Side-chain recognition between a nanobody and a cyclophilin TM1367-like protein

The target was a cyclophilin TM1367-like domain-containing protein from the TACK group of archaea, possibly represented here by a single domain.

Target sequence: MPYRVELEFSGGVRAVCVLGDVDELEKLVEKSPFKSEANRWGEEIYFELPVKLGLKGERTLMEVGEVAYWPEGNSLCLFFGPTPMSKGDKPVAYSDVKPLGRVVEGLEKLGKVKDGEEITIRVMKT

Starting nanobody: QVQLQESGGGLVQAGGSLRLSCAASGSISSIAAMGWYRQAPGKQREFVAISKRKDLFYAGSVKGRFTISRDNAKNTVYLQMNSLEPEDTAVYYCNVDQDGKQYWGQGTQVTVSA

Backbone model:
Amino acid sequence: MPYRVELEFSGGVRAVCVLGDVDELEKLVEKSPFKSEANRWGEEIYFELPVKLGLKGERTLMEVGEVAYWPEGNSLCLFFGPTPMSKGDKPVAYSDVKPLGRVVEGLEKLGKVKDGEEITIRVMKT
Amino acid sequence: QVQLQESGGGLVQAGGSLRLSCAASGSISSIAAMGWYRQAPGKQREFVAISKRKDLFYAGSVKGRFTISRDNAKNTVYLQMNSLEPEDTAVYYCNVDQDGKQYWGQGTQVTVSA
Repeated sequence: MPYRVELEFSGGVRAVCVLGDVDELEKLVEKSPFKSEANRWGEEIYFELPVKLGLKGERTLMEVGEVAYWPEGNSLCLFFGPTPMSKGDKPVAYSDVKPLGRVVEGLEKLGKVKDGEEITIRVMKT
Repeated sequence: QVQLQESGGGLVQAGGSLRLSCAASGSISSIAAMGWYRQAPGKQREFVAISKRKDLFYAGSVKGRFTISRDNAKNTVYLQMNSLEPEDTAVYYCNVDQDGKQYWGQGTQVTVSA
């Protein structure tokens, strides 16, 4: 997979995501490293990006461990369990998101992330 | 410990309006999520509206008709419900989500007659 995202949360959690070959992600490489703030929404973490990607949302039903772009909030979203929209165990996004990839390290620790934690984000093409 | 007290429910005709209030007592962060869920007979509880920092979230069925607002100084969240429909009939529950810990009110009945 052609993009790697490393996340360091101020409370000590680290996570790594691998994203697909989506040309618009180069915009994040150009801004890397950058900082943002964690937002919890049930068992989802989202954070605002420093640039709009211009990608359209496709679906709301997600799998645990998926990473997606949320156009409405200009955010990257990490889904690790049910959200307020969920009817069962699968994550459901608030509105259509563009699936981009998956969390490959740290998924089991995301539940420890608190609202307002600073995130340092590093994005690189691999 | 957080305690939630709802008010404002009642019986209203279709097309009418109601305003729900929920006062929270105890220690609540200004960045905690506060909002409303509802449960109609025979259905699962569903989210209605959530206020979280600068973000406001609405269920699709209420968007444009309901407005959530929040007074952090009073630890109070409001739900203005306009253009009510019989399908909005439910028990409405106040909710606070603080770092994944959930607090619930006892609920207030809203009944919308045709």

The site combined strand and loop residues, with a charged region around the target's Glu37, Arg40 and Asp115 and a largely nonpolar one around its Trp70, Met85 and Tyr94. The nanobody met it through its three binding loops (CDRs) and its framework. Numbering is sequential along each chain and follows no antibody scheme. All structures and binding outcomes here are computed predictions, with no measured affinities behind them. Each design was made from, and compared with, the current lead, initially the starting nanobody.

1. Adding R53L/F57Y to CDR2 was predicted to make binding much weaker. Binder Arg53 had formed a salt bridge with target Glu37 and a hydrogen bond to the Ala38 backbone; leucine, capable of neither, only grazed Asn39. Binder Tyr57 kept target Tyr94, exchanged Trp70 for Trp41 and hydrogen-bonded to Tyr46. Binder Lys52 also lost its bond to the target's Arg40 backbone. The lost polar contacts probably outweighed the gain.

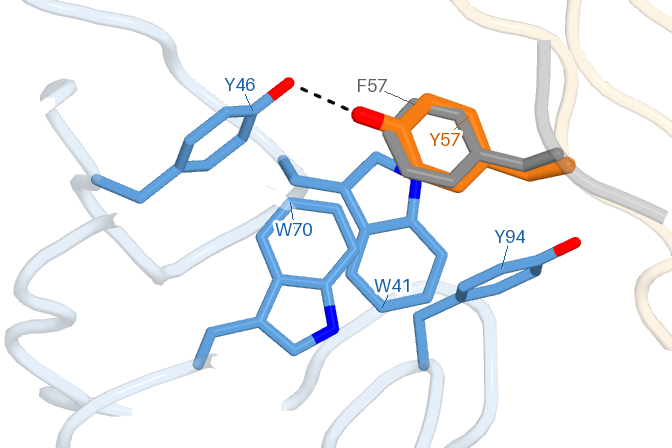
F57Y beside target Trp41, Tyr46, Trp70 and Tyr94, with the old side chain gray, the new one orange and target residues blue. Throughout, dashed lines are the polar contacts of just the one model drawn; the description keeps to bonds found in a majority of the models.

2. The predicted effect of R53E/D99S was much weaker binding, and no reliable pose emerged. Glutamate put a negative charge where binder Arg53 had paired with target Glu37, plausibly turning attraction into repulsion. In CDR3, Asp99 had touched target Lys114 and bonded to the Asp115 backbone, despite lying near that residue's like charge.

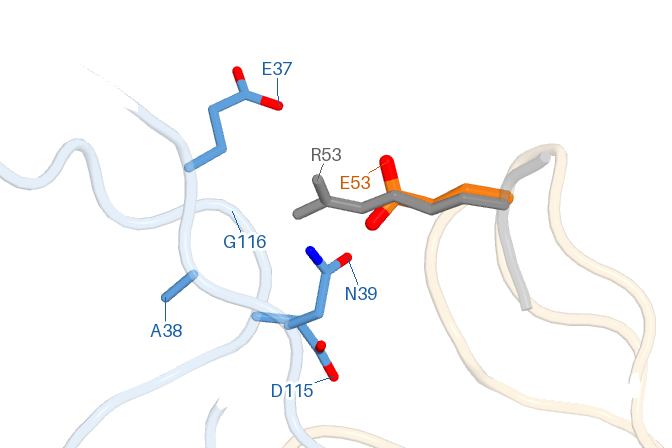
R53E laid onto the earlier design's pose, near target Glu37, Ala38, Asn39 and Asp115.

3. With K52T/F57I introduced, predicted affinity fell sharply, and the binder could not be placed with confidence. Its Lys52 had touched target Asn39, bonded to the Arg40 backbone and paired with Asp115, while its Phe57 had rested against Trp70 and Tyr94. Both replacements were shorter and branched near the backbone, and their effects could not be separated.

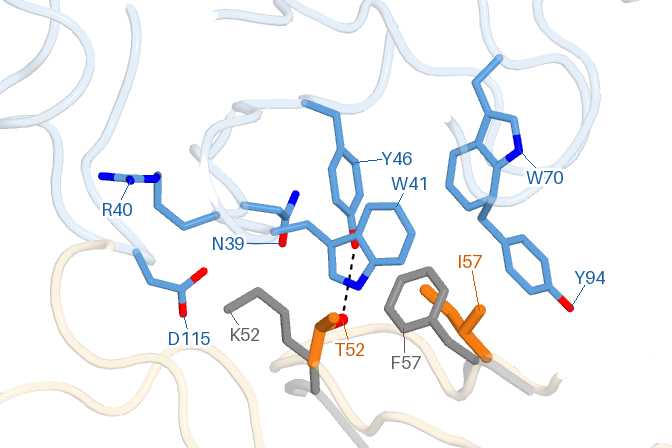
K52T/F57I with target Asn39, Arg40, Trp70, Tyr94 and Asp115.

4. Introduced into the binder, D55L/D99W gave a lower predicted affinity. Leu55 in CDR2 reached target Trp70, where aspartate had made no steady contact. Trp99 lay against target Lys114 and Asp115, removing the like-charge pairing but also the backbone hydrogen bond, and framework Phe47 lost target Tyr94. The added nonpolar surface apparently did not repay these losses.

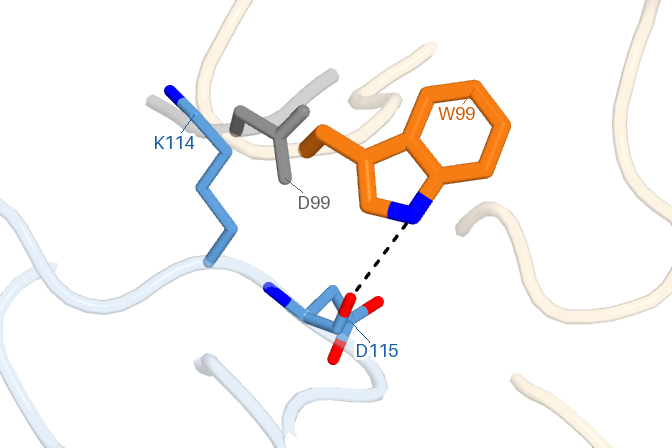
D99W beside target Lys114 and Asp115.

5. Adding F57L/Y58F to CDR2 was expected to weaken binding. Leu57 retained target Tyr94 but no longer reached Trp70. Phe58 preserved the hydrogen bond to Tyr94, which used the binder's backbone and needed no hydroxyl. Binder Arg53 and Lys54 gained salt bridges to target Asp115 and Glu37, respectively, and Asp99 eased away from Asp115's charge, yet this did not suffice. Loss of the ring at 57 was a plausible cause.

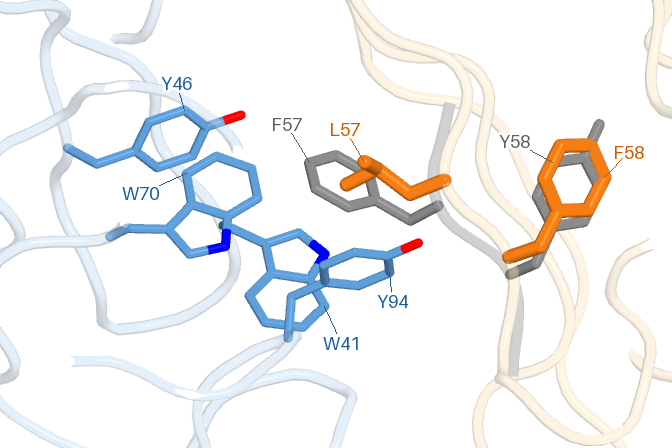
F57L/Y58F with target Trp41, Tyr46, Trp70 and Tyr94.

6. The predicted effect of L56F/G100N was stronger binding, and this design became the current lead. Neither original residue had made steady contact. Phe56 in CDR2 merely brushed target Tyr94, but Asn100 in CDR3 hydrogen-bonded to target Arg40 and the backbones of Gly111 and Val113. An amide both donates and accepts hydrogen bonds, which probably suited this pocket. Elsewhere, binder Glu46 paired with target Lys87 and Arg53 settled against Glu37, while Phe47 lost Tyr94 and Asp99 lost both its bond and its repulsion with Asp115.

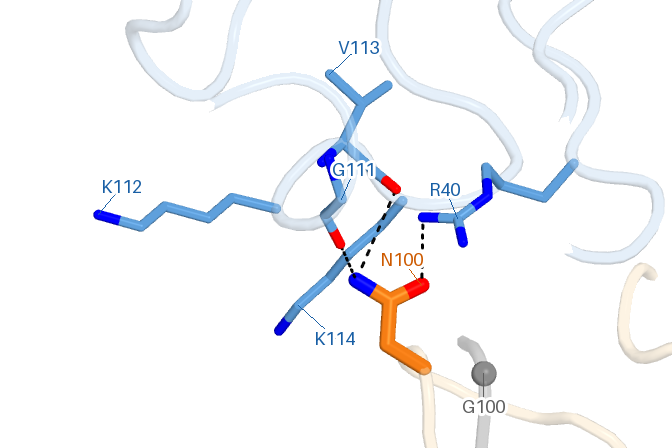
G100N among target Arg40, Gly111, Val113 and Lys114.

7. With I50L/R53A introduced into CDR2, computed affinity fell steeply. Binder Arg53 had engaged target Glu37, the Ala38 backbone and, in this lead, Asn39; alanine made no lasting contact. Leu50 gave up isoleucine's contact with target Pro84 and only skimmed Trp41. Removing the arginine's polar network was probably the greater cost.

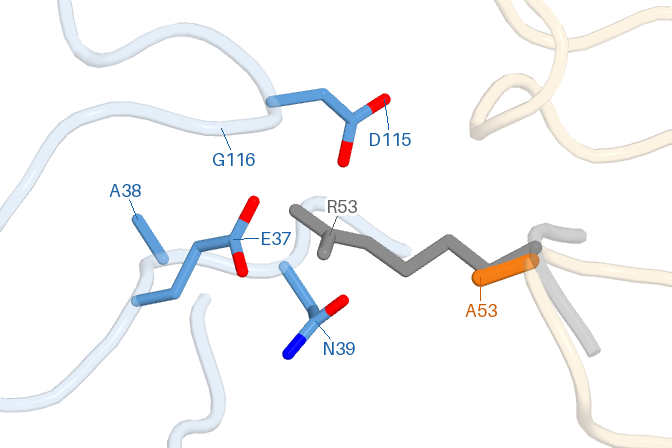
R53A near target Glu37, Ala38, Asn39 and Asp115.

8. Introduced into the lead, I31L/N100Q reduced predicted affinity. In CDR1, Ile31 had leaned on target Asp115, whereas leucine touched Asp115 and Gly116 only lightly. Binder Gln100 kept the bond to the target's Gly111 backbone but lost Arg40 and Val113. The same amide, one methylene farther out, seemed to fit less well.

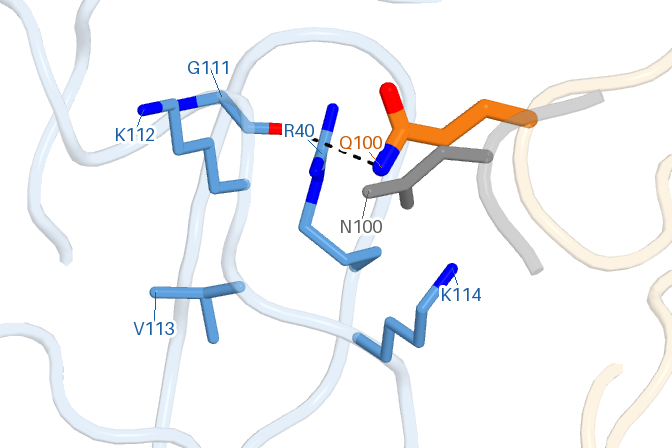
N100Q with target Arg40, Gly111 and Val113.

9. Adding Y58Q/N100Y was predicted to make binding far weaker, and no dependable pose was found. Binder Tyr58 had bonded to target Tyr94 through its backbone, which glutamine could in principle also do. Tyr100 put a bulky ring where a small amide had bonded to target Arg40, Gly111 and Val113, though crowding there remained conjecture.

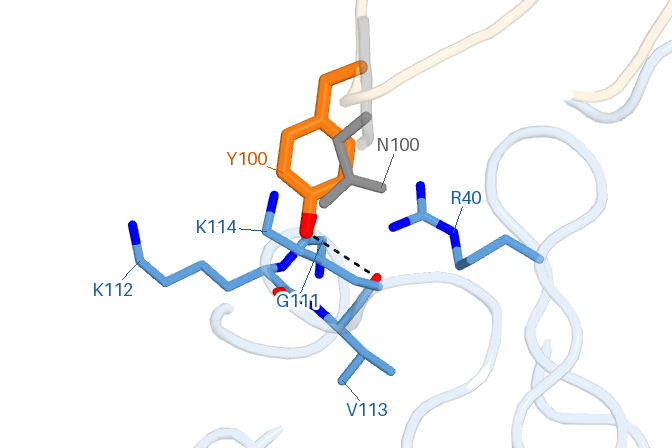
N100Y near target Arg40, Gly111 and Val113.

10. The likely effect of K52H/N100T was a large loss of predicted binding strength. Binder His52 still touched target Asn39, but lost Arg40 and replaced the Asp115 salt bridge with a hydrogen bond. Thr100 only grazed target Arg40 and Gly111, perhaps being too short to reproduce asparagine's bonds. Binder Arg53 also lost its close packing with target Glu37.

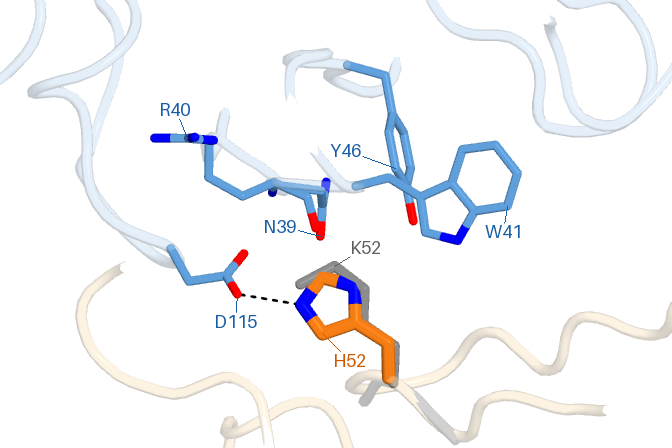
K52H beside target Asn39, Arg40 and Asp115.

11. With F57K/Y58W introduced, modelled affinity dropped markedly. Binder Lys57 lay along target Trp41, Tyr46 and Tyr94 but lost Trp70, and Trp58 kept the backbone bond to Tyr94. Binder Arg53 gained a salt bridge to target Asp115, while Ile31 and Ile50 lost Asp115 and Pro84, respectively. A flexible, charged chain was probably a poor substitute for a phenyl ring among these aromatic residues.

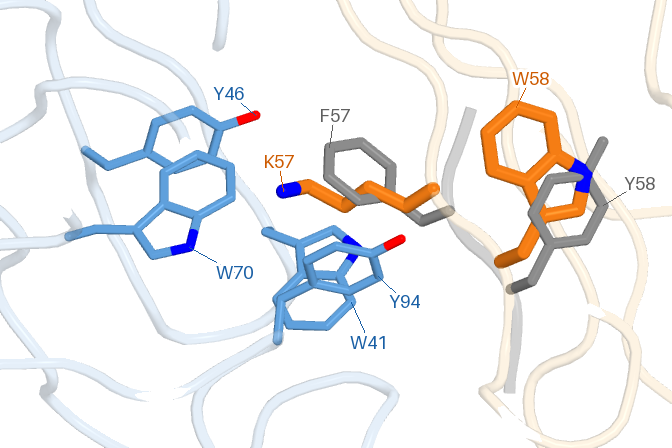
F57K/Y58W with target Trp41, Tyr46, Trp70 and Tyr94.

12. Introduced together, F57Y/N100F gave a greatly compromised predicted affinity, with no trustworthy pose. Tyr57 added a hydroxyl to the ring that had met target Trp70 and Tyr94. The Phe100 side chain could not hydrogen-bond to target Arg40, Gly111 or Val113. Since design 1 had held a pose with Tyr57, suspicion fell more on position 100.

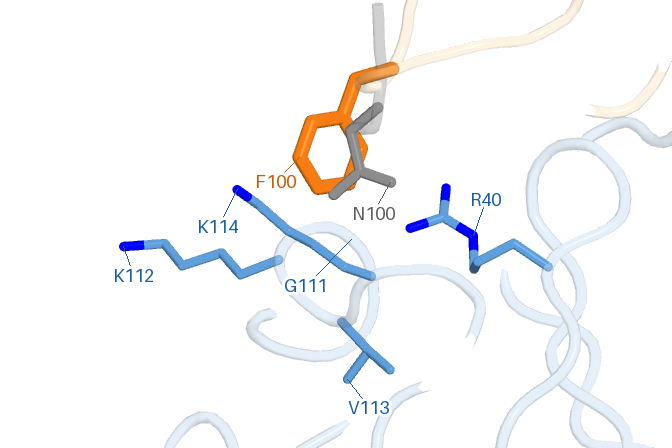
N100F near target Arg40, Gly111 and Val113.

13. Adding F56P/D99S was expected to weaken binding greatly, and the pose again became uncertain. Binder Phe56 and Asp99 had only brushed target Tyr94 and Lys114, respectively, so lost contacts explained little. Proline restricts the backbone and may have distorted CDR2, although Ser99 had also accompanied the loss of a pose in design 2.

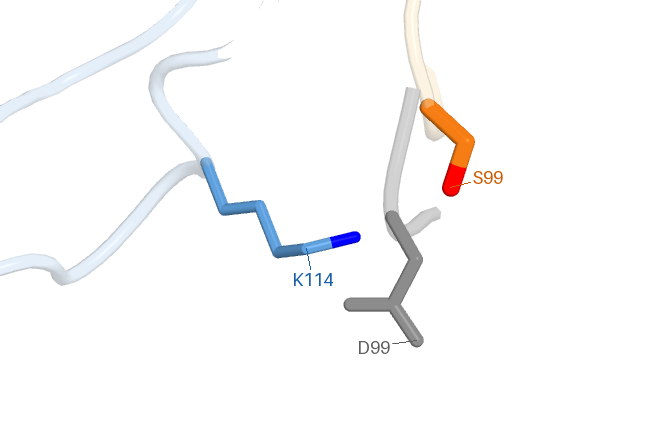
D99S beside target Lys114.

14. The computed effect of I28V/I50N was tighter binding, and the pair was carried forward in a new lead. Position 28 in CDR1 made no steady contact before or after. Binder Asn50 exchanged isoleucine's packing against target Pro84 for light contact with Pro84 and Trp41, and Asn100 lost its bond to the Val113 backbone. These contacts did not account for the gain.

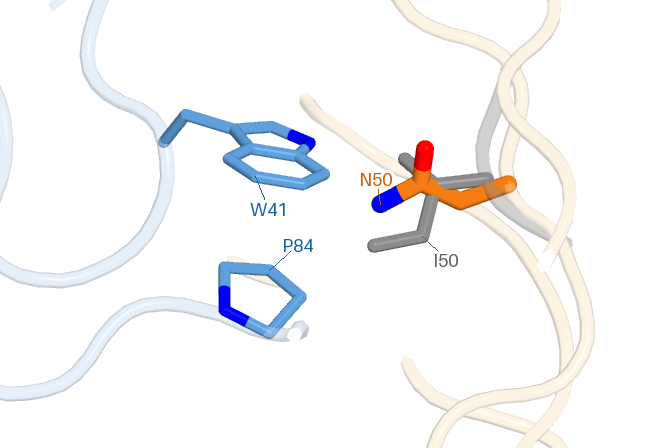
I50N near target Trp41 and Pro84.

15. With F57L/N100T introduced, predicted affinity fell a long way. Binder Phe57 had by now spanned target Trp41, Trp70 and Tyr94, and leucine again failed to reach Trp70. Thr100 replaced the hydrogen bonds to target Arg40 and Gly111 with glancing contacts there and at Val113 and Lys114. Both substitutions thus repeated their earlier contact losses.

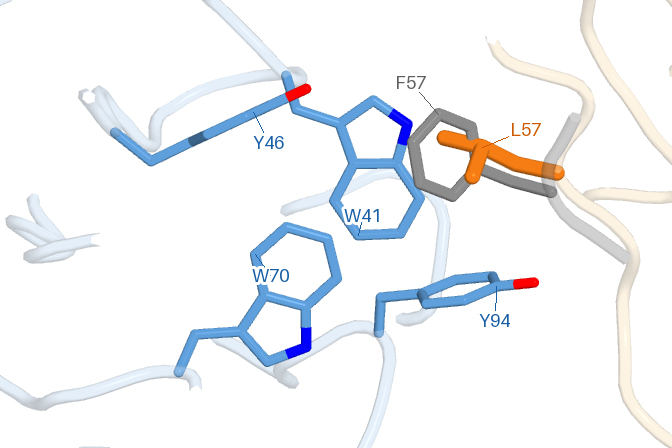
F57L with target Trp41, Tyr46, Trp70 and Tyr94.

16. Introduced into CDR2, K52T/F56M improved predicted affinity and became the current lead. Thr52 surrendered lysine's contacts with target Asn39, Arg40 and Asp115, only skimming Arg40 and Trp41, and Met56 made no steady contact. However, binder Asn50 now hydrogen-bonded to target Trp41, and framework Tyr37 and Gln44 met Pro84 and Lys87, respectively. The smaller residue at 52 may have let the binder reseat. Binder Ile31 lost target Asp115 and Phe57 lost Trp70, so neither contact was essential. The poor prediction for design 3 therefore probably reflected Ile57 or the different background.

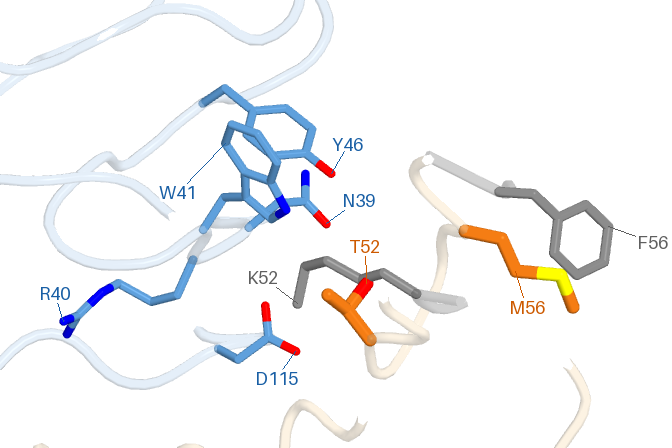
K52T/F56M with target Asn39, Arg40, Trp41 and Asp115.

17. Adding R53K/F57D was predicted to make binding far weaker, and the binder adopted a different pose. Its Arg53 had bridged target Glu37 and Asp115, bonded to Ala38 and Asn39, and touched Gly116; its Phe57 had nestled against Trp41, Tyr46 and Tyr94. Neither replacement held a steady contact. Lysine kept the charge without arginine's broad hydrogen-bonding group, but a carboxylate facing the aromatic patch could equally have been responsible.

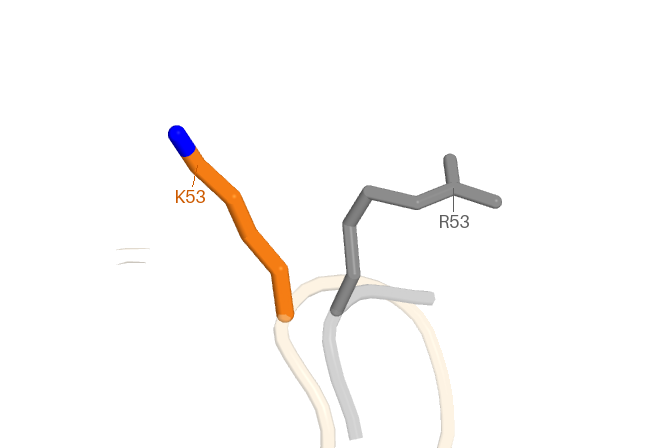
R53K, with the old binder laid onto the new pose and no target residue close enough to be drawn.

Design 16 was the best overall, with a confidently modelled interface and far better predicted binding than the start. It carried I28V/I50N/K52T/L56M/G100N.

Final nanobody: QVQLQESGGGLVQAGGSLRLSCAASGSVSSIAAMGWYRQAPGKQREFVANSTRKDMFYAGSVKGRFTISRDNAKNTVYLQMNSLEPEDTAVYYCNVDQDNKQYWGQGTQVTVSA

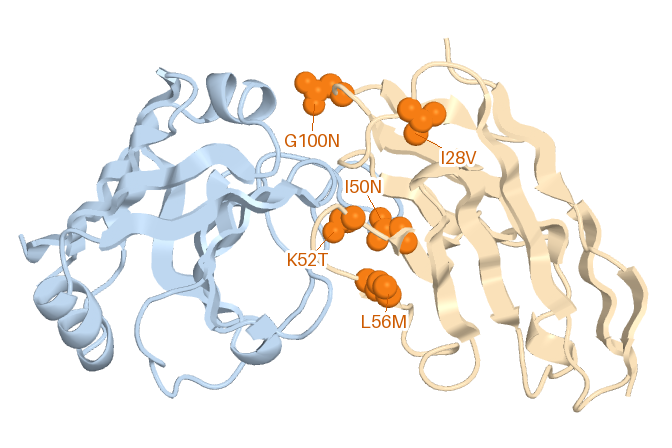
The final complex, with the target pale blue, the binder pale orange and side chains that differ from the start as orange spheres.

For this target, the predictions favored arginine at binder position 53, linking target Glu37 and Asp115; phenylalanine at 57, against the Trp41, Tyr46 and Tyr94 rings; and asparagine at 100, bonding to Arg40 and the Gly111 backbone. Every design that replaced one of these fared worse, though always with a second substitution present. Small polar residues suited positions 50 and 52 together, near target Trp41. Support came from binder Asp55 bonding to target Tyr46 and the Tyr58 backbone to Tyr94, and from the framework: Tyr37 and Phe47 around target Pro84, Gln44 at Lys87, and Lys63 paired with Glu72. The predictions disfavored nonpolar or acidic residues at 53, aliphatic or charged ones at 57, and rings or a changed side-chain reach at 100. Less certainly, they also argued against lysine at 53, tyrosine at 57, proline at 56 and serine at 99.